# Fitting a nanobody to the helical face of a bacterial HPt domain

This site on a bacterial HPt domain-containing protein mixes two kinds of chemistry. Leucines and an isoleucine offer greasy surface to bury, but glutamates, a serine and a glutamine lie right beside them. A binder has to cover the hydrocarbon without leaving those polar groups short of water or hydrogen-bond partners. All structures and outcomes here are computed rather than measured, with each mutation judged by its predicted interface.

Target: MDFKHLANELGVGEDIFIELVDSWINSTGEDIVTLESVRDASDINKAVDYAHKIKGASFQLGFNEIAEVAKSVEIRARSGSIEGLAAALGELRTKRVEIMEFRKNFPTHA

Starting nanobody: QVQLVESGGGLVQPGGSLRLSCVDSRSISDDYLMNWYRQAPGKERELVAALAADVLKYYADSVKGRFTISRDNAKNTVYLQMRDLKPEDTAVYYCNLPIRGNPGNNPWGQGTQVTVSS

Computed backbone of the complex, before any changes:
Amino acid sequence: MDFKHLANELGVGEDIFIELVDSWINSTGEDIVTLESVRDASDINKAVDYAHKIKGASFQLGFNEIAEVAKSVEIRARSGSIEGLAAALGELRTKRVEIMEFRKNFPTHA
Amino acid sequence: QVQLVESGGGLVQPGGSLRLSCVDSRSISDDYLMNWYRQAPGKERELVAALAADVLKYYADSVKGRFTISRDNAKNTVYLQMRDLKPEDTAVYYCNLPIRGNPGNNPWGQGTQVTVSS
């Protein structure tokens, strides 16, 4: 993970990018908790909406592997299925921790 | 060509509020970074707030807790809600929509003047 490169691709300074990453960490954490509450098809719209949020936010920052996991959840939910949701949430949690570790170790001054 | 139109500026007393608008003639999607900048007389343009994917936010330290950036996709509009305005907030405010991988292409609009004065 190369936050310096990703910041440059987005056209912002590194200090700005790491604040966007902090925002992503918080938002995605809340969205994962919400998705953990989905138990059956009666909550399918919640699965669609929150997977879509994680996908969009992840693509925007260039976290493409994370975005693809969320995209797969969104696609299955739009077809009426939460199959694979628990496995995807496990993967999202793991990748979120990885982003947190990169963020923690990133230099905070110019 | 894409043109961004800023509006909502004006003259306001210290402690007052304004809501700036930025309208984009394109269909705004979550794929764009939505930035507000300001430029005070004799100073360089500075990034004040950024919104990515409707949820990811940045604020300059000088405006944290006072300014809120938001988007209304139905109206193709990005807002900067400014509260507790101070004389040092006096500037021309601009919006800009950089695209990841090609951020330098968008021209600046005319901006909207915000003046905070008693």

Numbering is sequential along each chain, with no antibody scheme. Target residues are labelled as such, and all others belong to the binder.

Initially, CDR2 lies against target S23, W24, A57 and Q60, while CDR1 and CDR3 meet around target L10. Framework K64 forms a salt bridge with target E19. Each trial mutates the incumbent, meaning the best design so far, and only an improvement replaces it.

## Trial 1: L56F + R100G

L56 sits among target S23, W24, A57 and L61, and R100 rests on target E9 and L10. The pair leaves the nanobody a weaker predicted binder, with no reliable pose. A crowded ring or the missing arginine side chain could each be responsible.

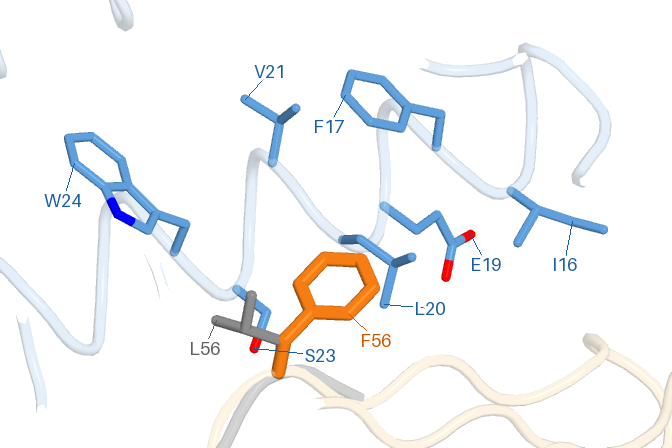
L56F laid onto the earlier pose near target L20, S23 and W24, with the old side chain gray, the new one orange and the target blue. The close-ups each come from a single predicted structure, whose polar contacts are dashed; a bond that most other predictions lack is treated as absent in the text.

## Trial 2: K57V

K57 hydrogen-bonds to target S23 through its backbone. Incorporating K57V is not expected to alter affinity appreciably, so lysine stays. Valine keeps the bond, presumably because it needs no particular side chain.

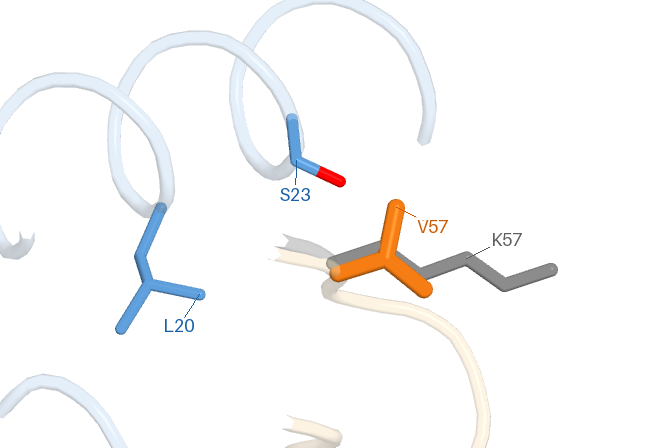
K57V beside target L20 and S23.

## Trial 3: L33M + K57T

L33 in CDR1 touches target L10, and K57 supplies that backbone bond. Basically, the pair pushes predicted binding upward and becomes the incumbent. M33 reaches target L10, V12 and L20, and T57 keeps the bond, although R100 slips off target E9. Methionine's flexible reach plausibly suits this hydrophobic patch, but neither mutation is tested alone.

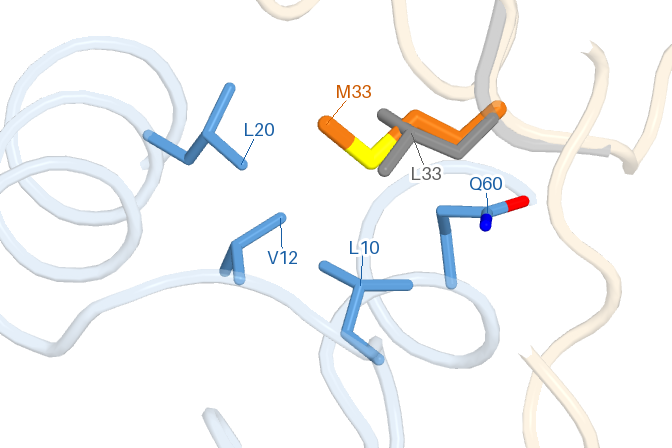
L33M with target L10, V12, L20 and Q60.

## Trial 4: Y58K + P98F

Y58 in CDR2 lies on target I16 and E19, while P98 in CDR3 grazes target L10. These mutations leave a far weaker predicted binder that cannot be placed confidently. Lysine may be a poor substitute for a broad ring, even near a glutamate, or F98 may not fit.

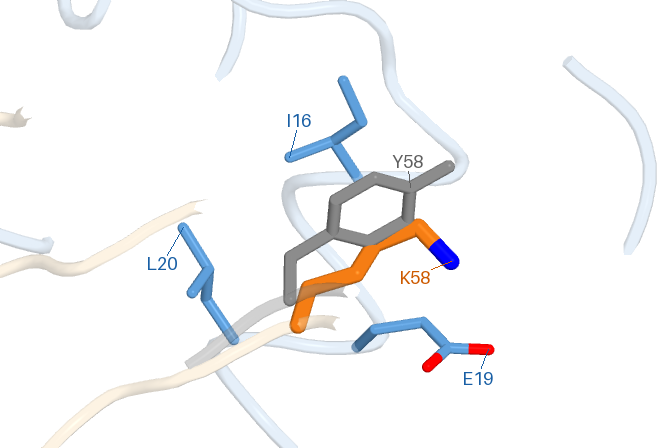
Y58K near target I16, E19 and L20.

## Trial 5: L56P

L56 fills the space beside target W24, A57 and L61. Incorporating proline is predicted to reduce affinity sharply, and no dependable pose emerges. Proline offers less reach, restricts the backbone and lacks an amide hydrogen, so both packing and loop shape may suffer.

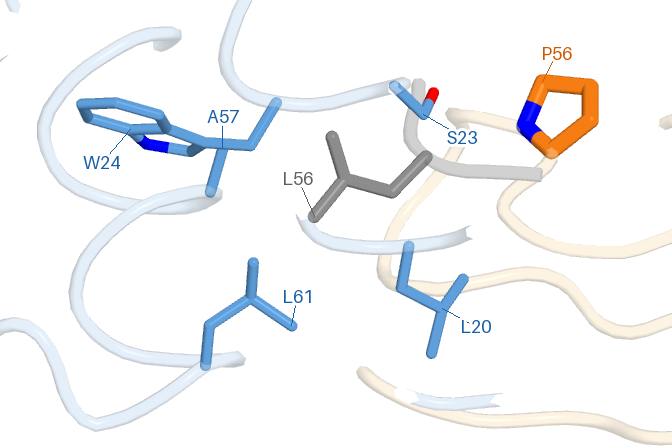
L56P laid onto the earlier pose, among target L20, S23, W24, A57 and L61.

## Trial 6: M33W

M33 covers target L10, V12 and L20. Tryptophan pushes modelled binding downward. It retains target L10 and L20 and hydrogen-bonds to target Q60, and V55 gains contacts too. However, L47 loses target I16, G101 loses its backbone bond to target E9, and P103 leaves target L10. The bulky ring seems to buy local contacts by shifting the rest of the interface.

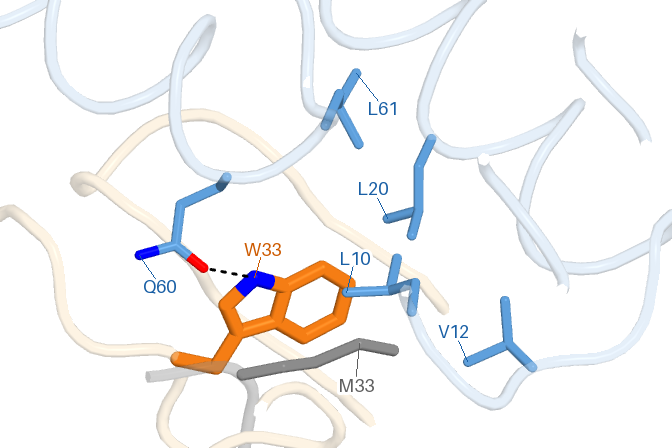
M33W among target L10, V12, L20, Q60 and L61.

## Trial 7: Y59W + P103E

Y59 only brushes target E19, whereas P103 in CDR3 rests on target L10 and G11. The result is a weaker binder in the prediction. Neither new residue holds a steady contact, and K64 loses its salt bridge, although R100 picks up target E9 and L61. Glutamate may be unwelcome near target E9, or W59 may disturb its neighbours.

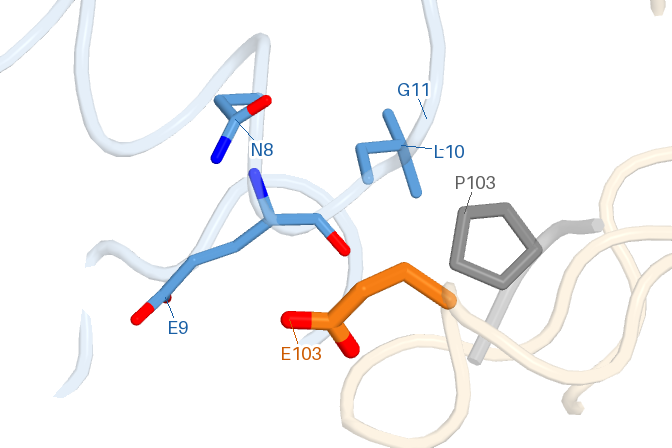
P103E beside target N8, E9, L10 and G11.

## Trial 8: L56F + Y58L

L56 nestles against target W24 and A57, and Y58 covers target I16 and E19. Incorporating both mutations is expected to cut affinity severely. Without a trustworthy pose, the reason is a guess: reshaping two central CDR2 side chains may spoil the loop's fit.

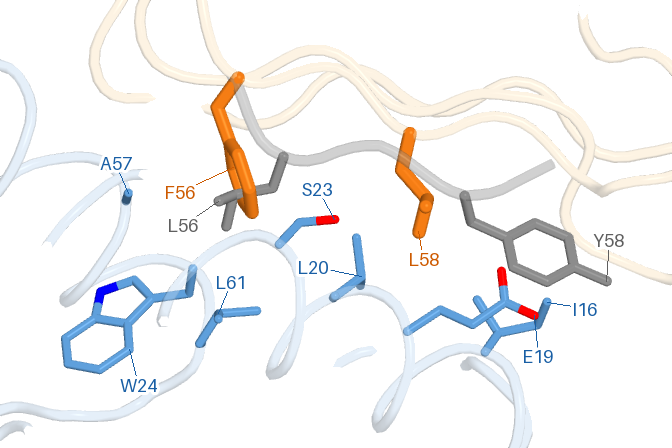
L56F + Y58L with target I16, E19, W24 and A57.

## Trial 9: L56F + Y59F

The same leucine changes alongside Y59, which hardly reaches target E19. This pushes predicted binding far downward, again with no credible pose. Y59F removes only a hydroxyl, and every variant carrying F56 loses its pose, so suspicion falls on that ring, though it is never isolated.

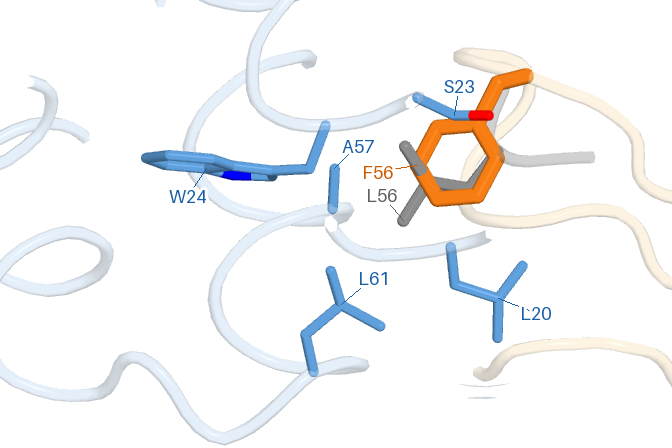
L56F among target L20, S23, W24, A57 and L61.

## Trial 10: A53Y + G101K

A53 in CDR2 touches target A57, and G101 bonds backbone to backbone with target E9. The pair leaves a weaker modelled binder. Y53 hydrogen-bonds to target H52 and lies along target K53, G56 and A57. Meanwhile, K101 loses the backbone bond and P103 leaves target L10 and G11. The loosening of CDR3 probably outweighs the tyrosine's new contacts.

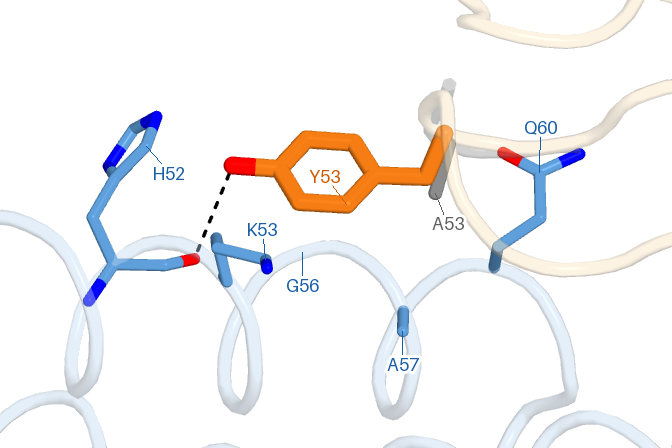
A53Y with target H52, K53, G56 and A57.

## Trial 11: A53L

Here only the methyl group against target A57 is replaced. Incorporating leucine reduces computed affinity greatly, and the pose becomes uncertain. Size alone cannot explain this, since the larger tyrosine finds a place. Perhaps leucine's branched shape fits this helix surface badly.

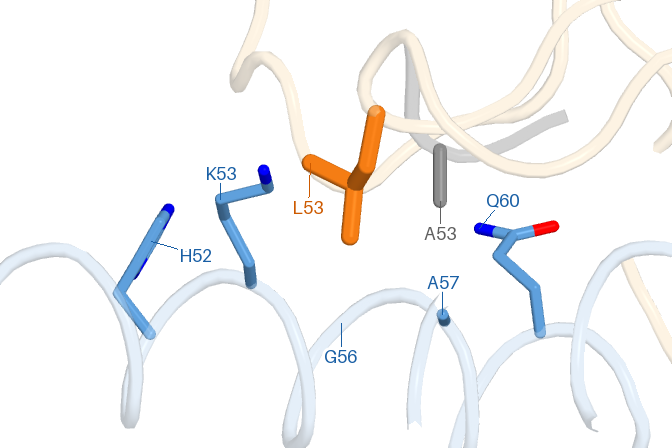
A53L near target G56, A57 and Q60.

## Trial 12: L56I + P98V

L56 contacts target S23, W24, A57 and L61, and P98 just reaches target L10. Together these mutations push predicted binding upward, and both are carried forward. I56 trades target L61 for target L20, V98 settles onto target L10, and R100 regains target E9, while M33 loses target V12. Modest aliphatic changes appear to refine the fit, though the credit cannot be divided.

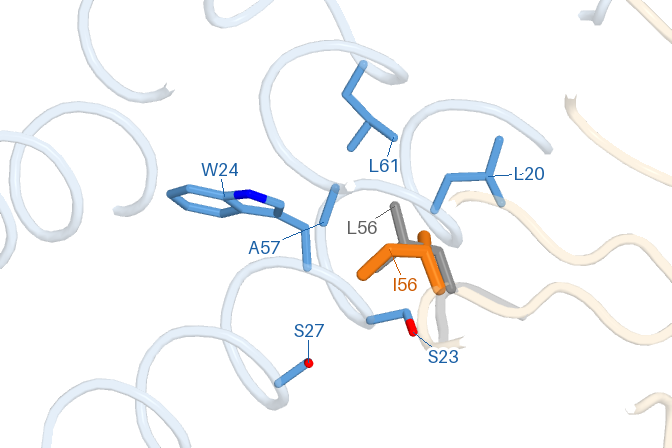
L56I among target L20, S23, W24, A57 and L61.

## Trial 13: Y32A + R100Q

Y32 in CDR1 skims target Q60. R100 now forms a salt bridge with target E9, hydrogen-bonds to the backbone of target L6, Q60 and L61, and packs extensively. The pair leaves a much weaker predicted binder. A32 stays marginal, Q100 merely rests on target E9 and L10, and both V98 and P103 lose target L10. Losing arginine's charge and reach is the likelier cause.

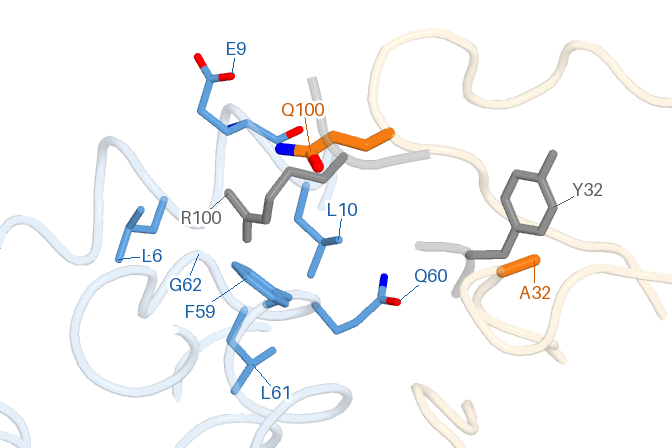
Y32A + R100Q with target L6, E9, L10, Q60 and L61.

## Trial 14: Y32G + Y59I

Both tyrosines are peripheral, with Y32 near target Q60 and Y59 near target E19. Incorporating the pair is predicted to reduce affinity. G32 gains a backbone bond to target Q60, I59 remains marginal, and P103 loses target L10. These contacts explain little, though the rings might help support their own loops.

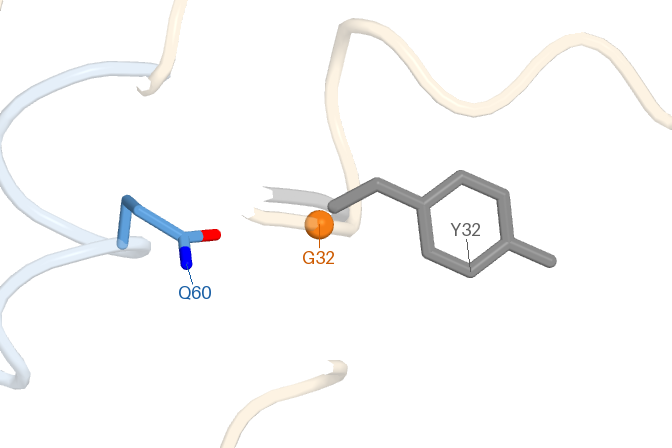
Y32G beside target Q60.

## Trial 15: R100K + P103H

R100 links target E9 to the backbone around target Q60, and P103 covers target E9, L10 and G11. Basically, the pair pushes computed binding downward. K100 has only a bond to the backbone of target F59, while H103 turns to target N8 and E9, bonding to their backbone. Charge alone may be insufficient at 100, since lysine lacks arginine's flat array of hydrogen-bond donors, but losing the proline could also matter.

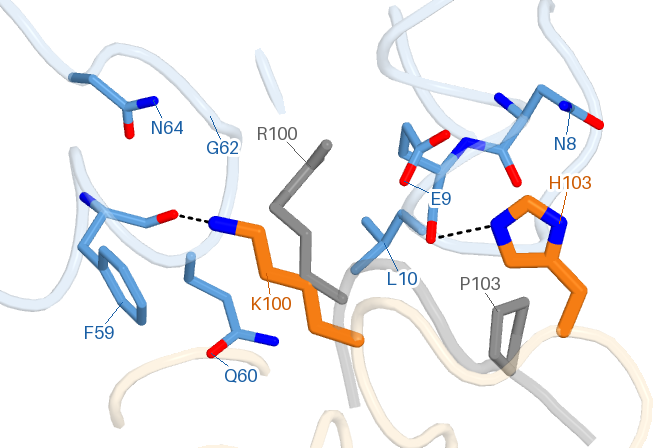
R100K + P103H with target N8, E9, L10 and F59.

## Trial 16: Y32T + I99D

Y32 makes glancing contact with target Q60, as I99 in CDR3 does with target E9. The mutations leave a weaker predicted binder, with essentially unchanged contacts. Repulsion between D99 and target E9 is possible, but so is a cost from removing the tyrosine.

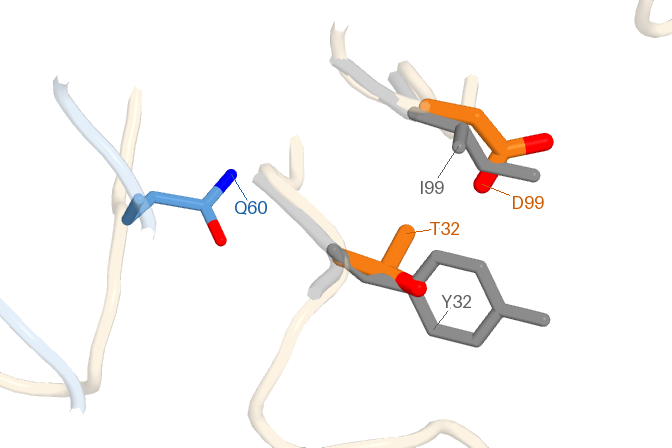
Y32T + I99D with target Q60.

## Trial 17: D31G

D31 lies at the CDR1 fringe, scarcely meeting target Q60. Incorporating glycine leaves expected affinity about the same, so the incumbent stands. G31 is equally peripheral, suggesting that this side chain contributes little.

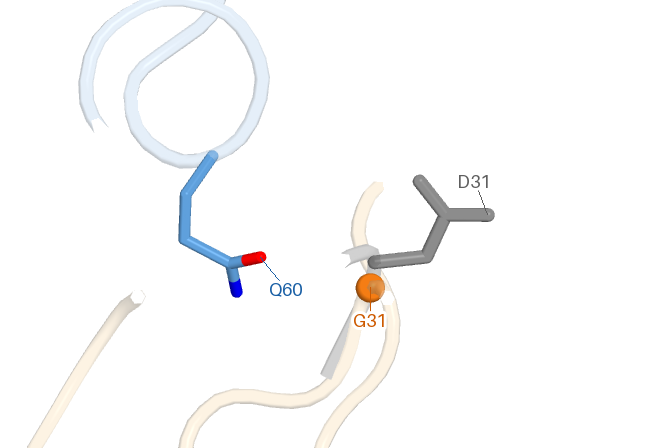
D31G near target Q60.

## Trial 18: I99R

I99 has only that slight contact with target E9. Arginine pushes predicted binding upward and is kept. R99 also barely reaches the glutamate, so direct contacts do not explain the gain. Longer-range attraction to an acidic target would fit both this result and the decline with Y32T + I99D.

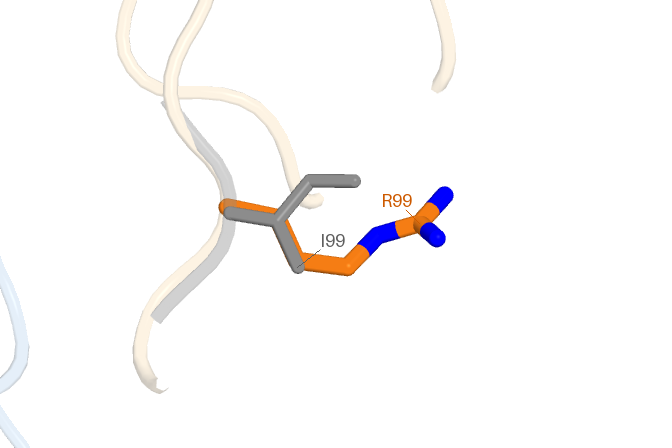
I99R, with no target residue close enough to draw.

## Trial 19: T57A + R100F

T57 holds the backbone bond to target S23. R100 pairs with target E9 and lies across target L10, L61 and G62. The mutations leave a far weaker modelled binder. A57 of the binder keeps its bond, F100 covers the same residues plus target L6, and D30 and A53 gain backbone bonds to target Q60. The salt bridge is gone, however, and the extra contacts probably cannot replace it.

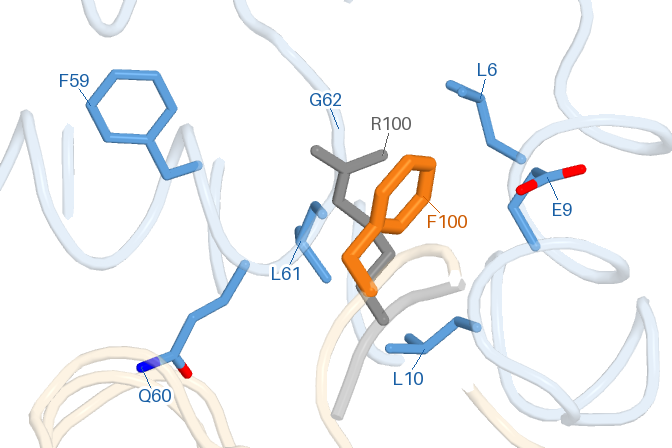
R100F among target L6, E9, L10, L61 and G62.

## What this target wants

The best design comes from trial 18 and carries L33M + L56I + K57T + P98V + I99R. It is predicted to bind far better than the start, with moderate confidence in the modelled interface.

Final nanobody: QVQLVESGGGLVQPGGSLRLSCVDSRSISDDYMMNWYRQAPGKERELVAALAADVITYYADSVKGRFTISRDNAKNTVYLQMRDLKPEDTAVYYCNLVRRGNPGNNPWGQGTQVTVSS

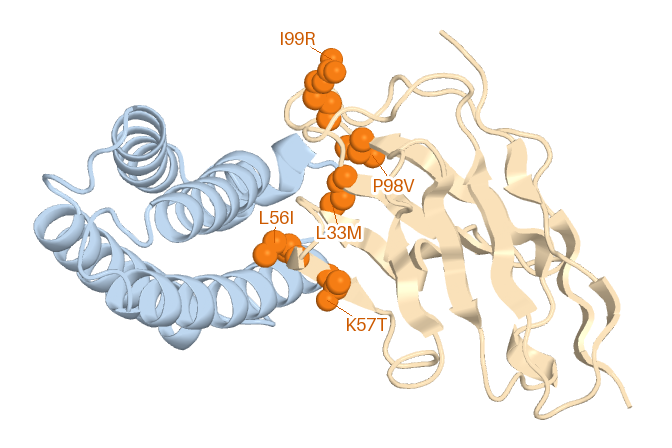
The final complex, with the target pale blue, the binder pale orange and side chains that differ from the start as orange spheres.

The predictions favor aliphatic side chains of moderate size on the hydrophobic surface: I56 against target L20, W24 and A57, and M33 and V98 on target L10. They also favor keeping the small A53 and the ring of Y58 over target I16, E19 and L20. Position 57 bonds to target S23 through its backbone and is more permissive.

At the acidic edges, the favored design has K64 paired with target E19, R100 paired with target E9, and another arginine at 99. G101 and P103 hold CDR3 against target E9 through G11.

The predictions argue against proline at 56, tryptophan at 33 and leucine at 53. Less directly, paired mutations warn against phenylalanine at 56, replacing R100, Y58 or Y32, and adding acids to CDR3. New contacts alone do not ensure a predicted gain, especially when CDR3 gives up its hold on target E9 and L10 to make them.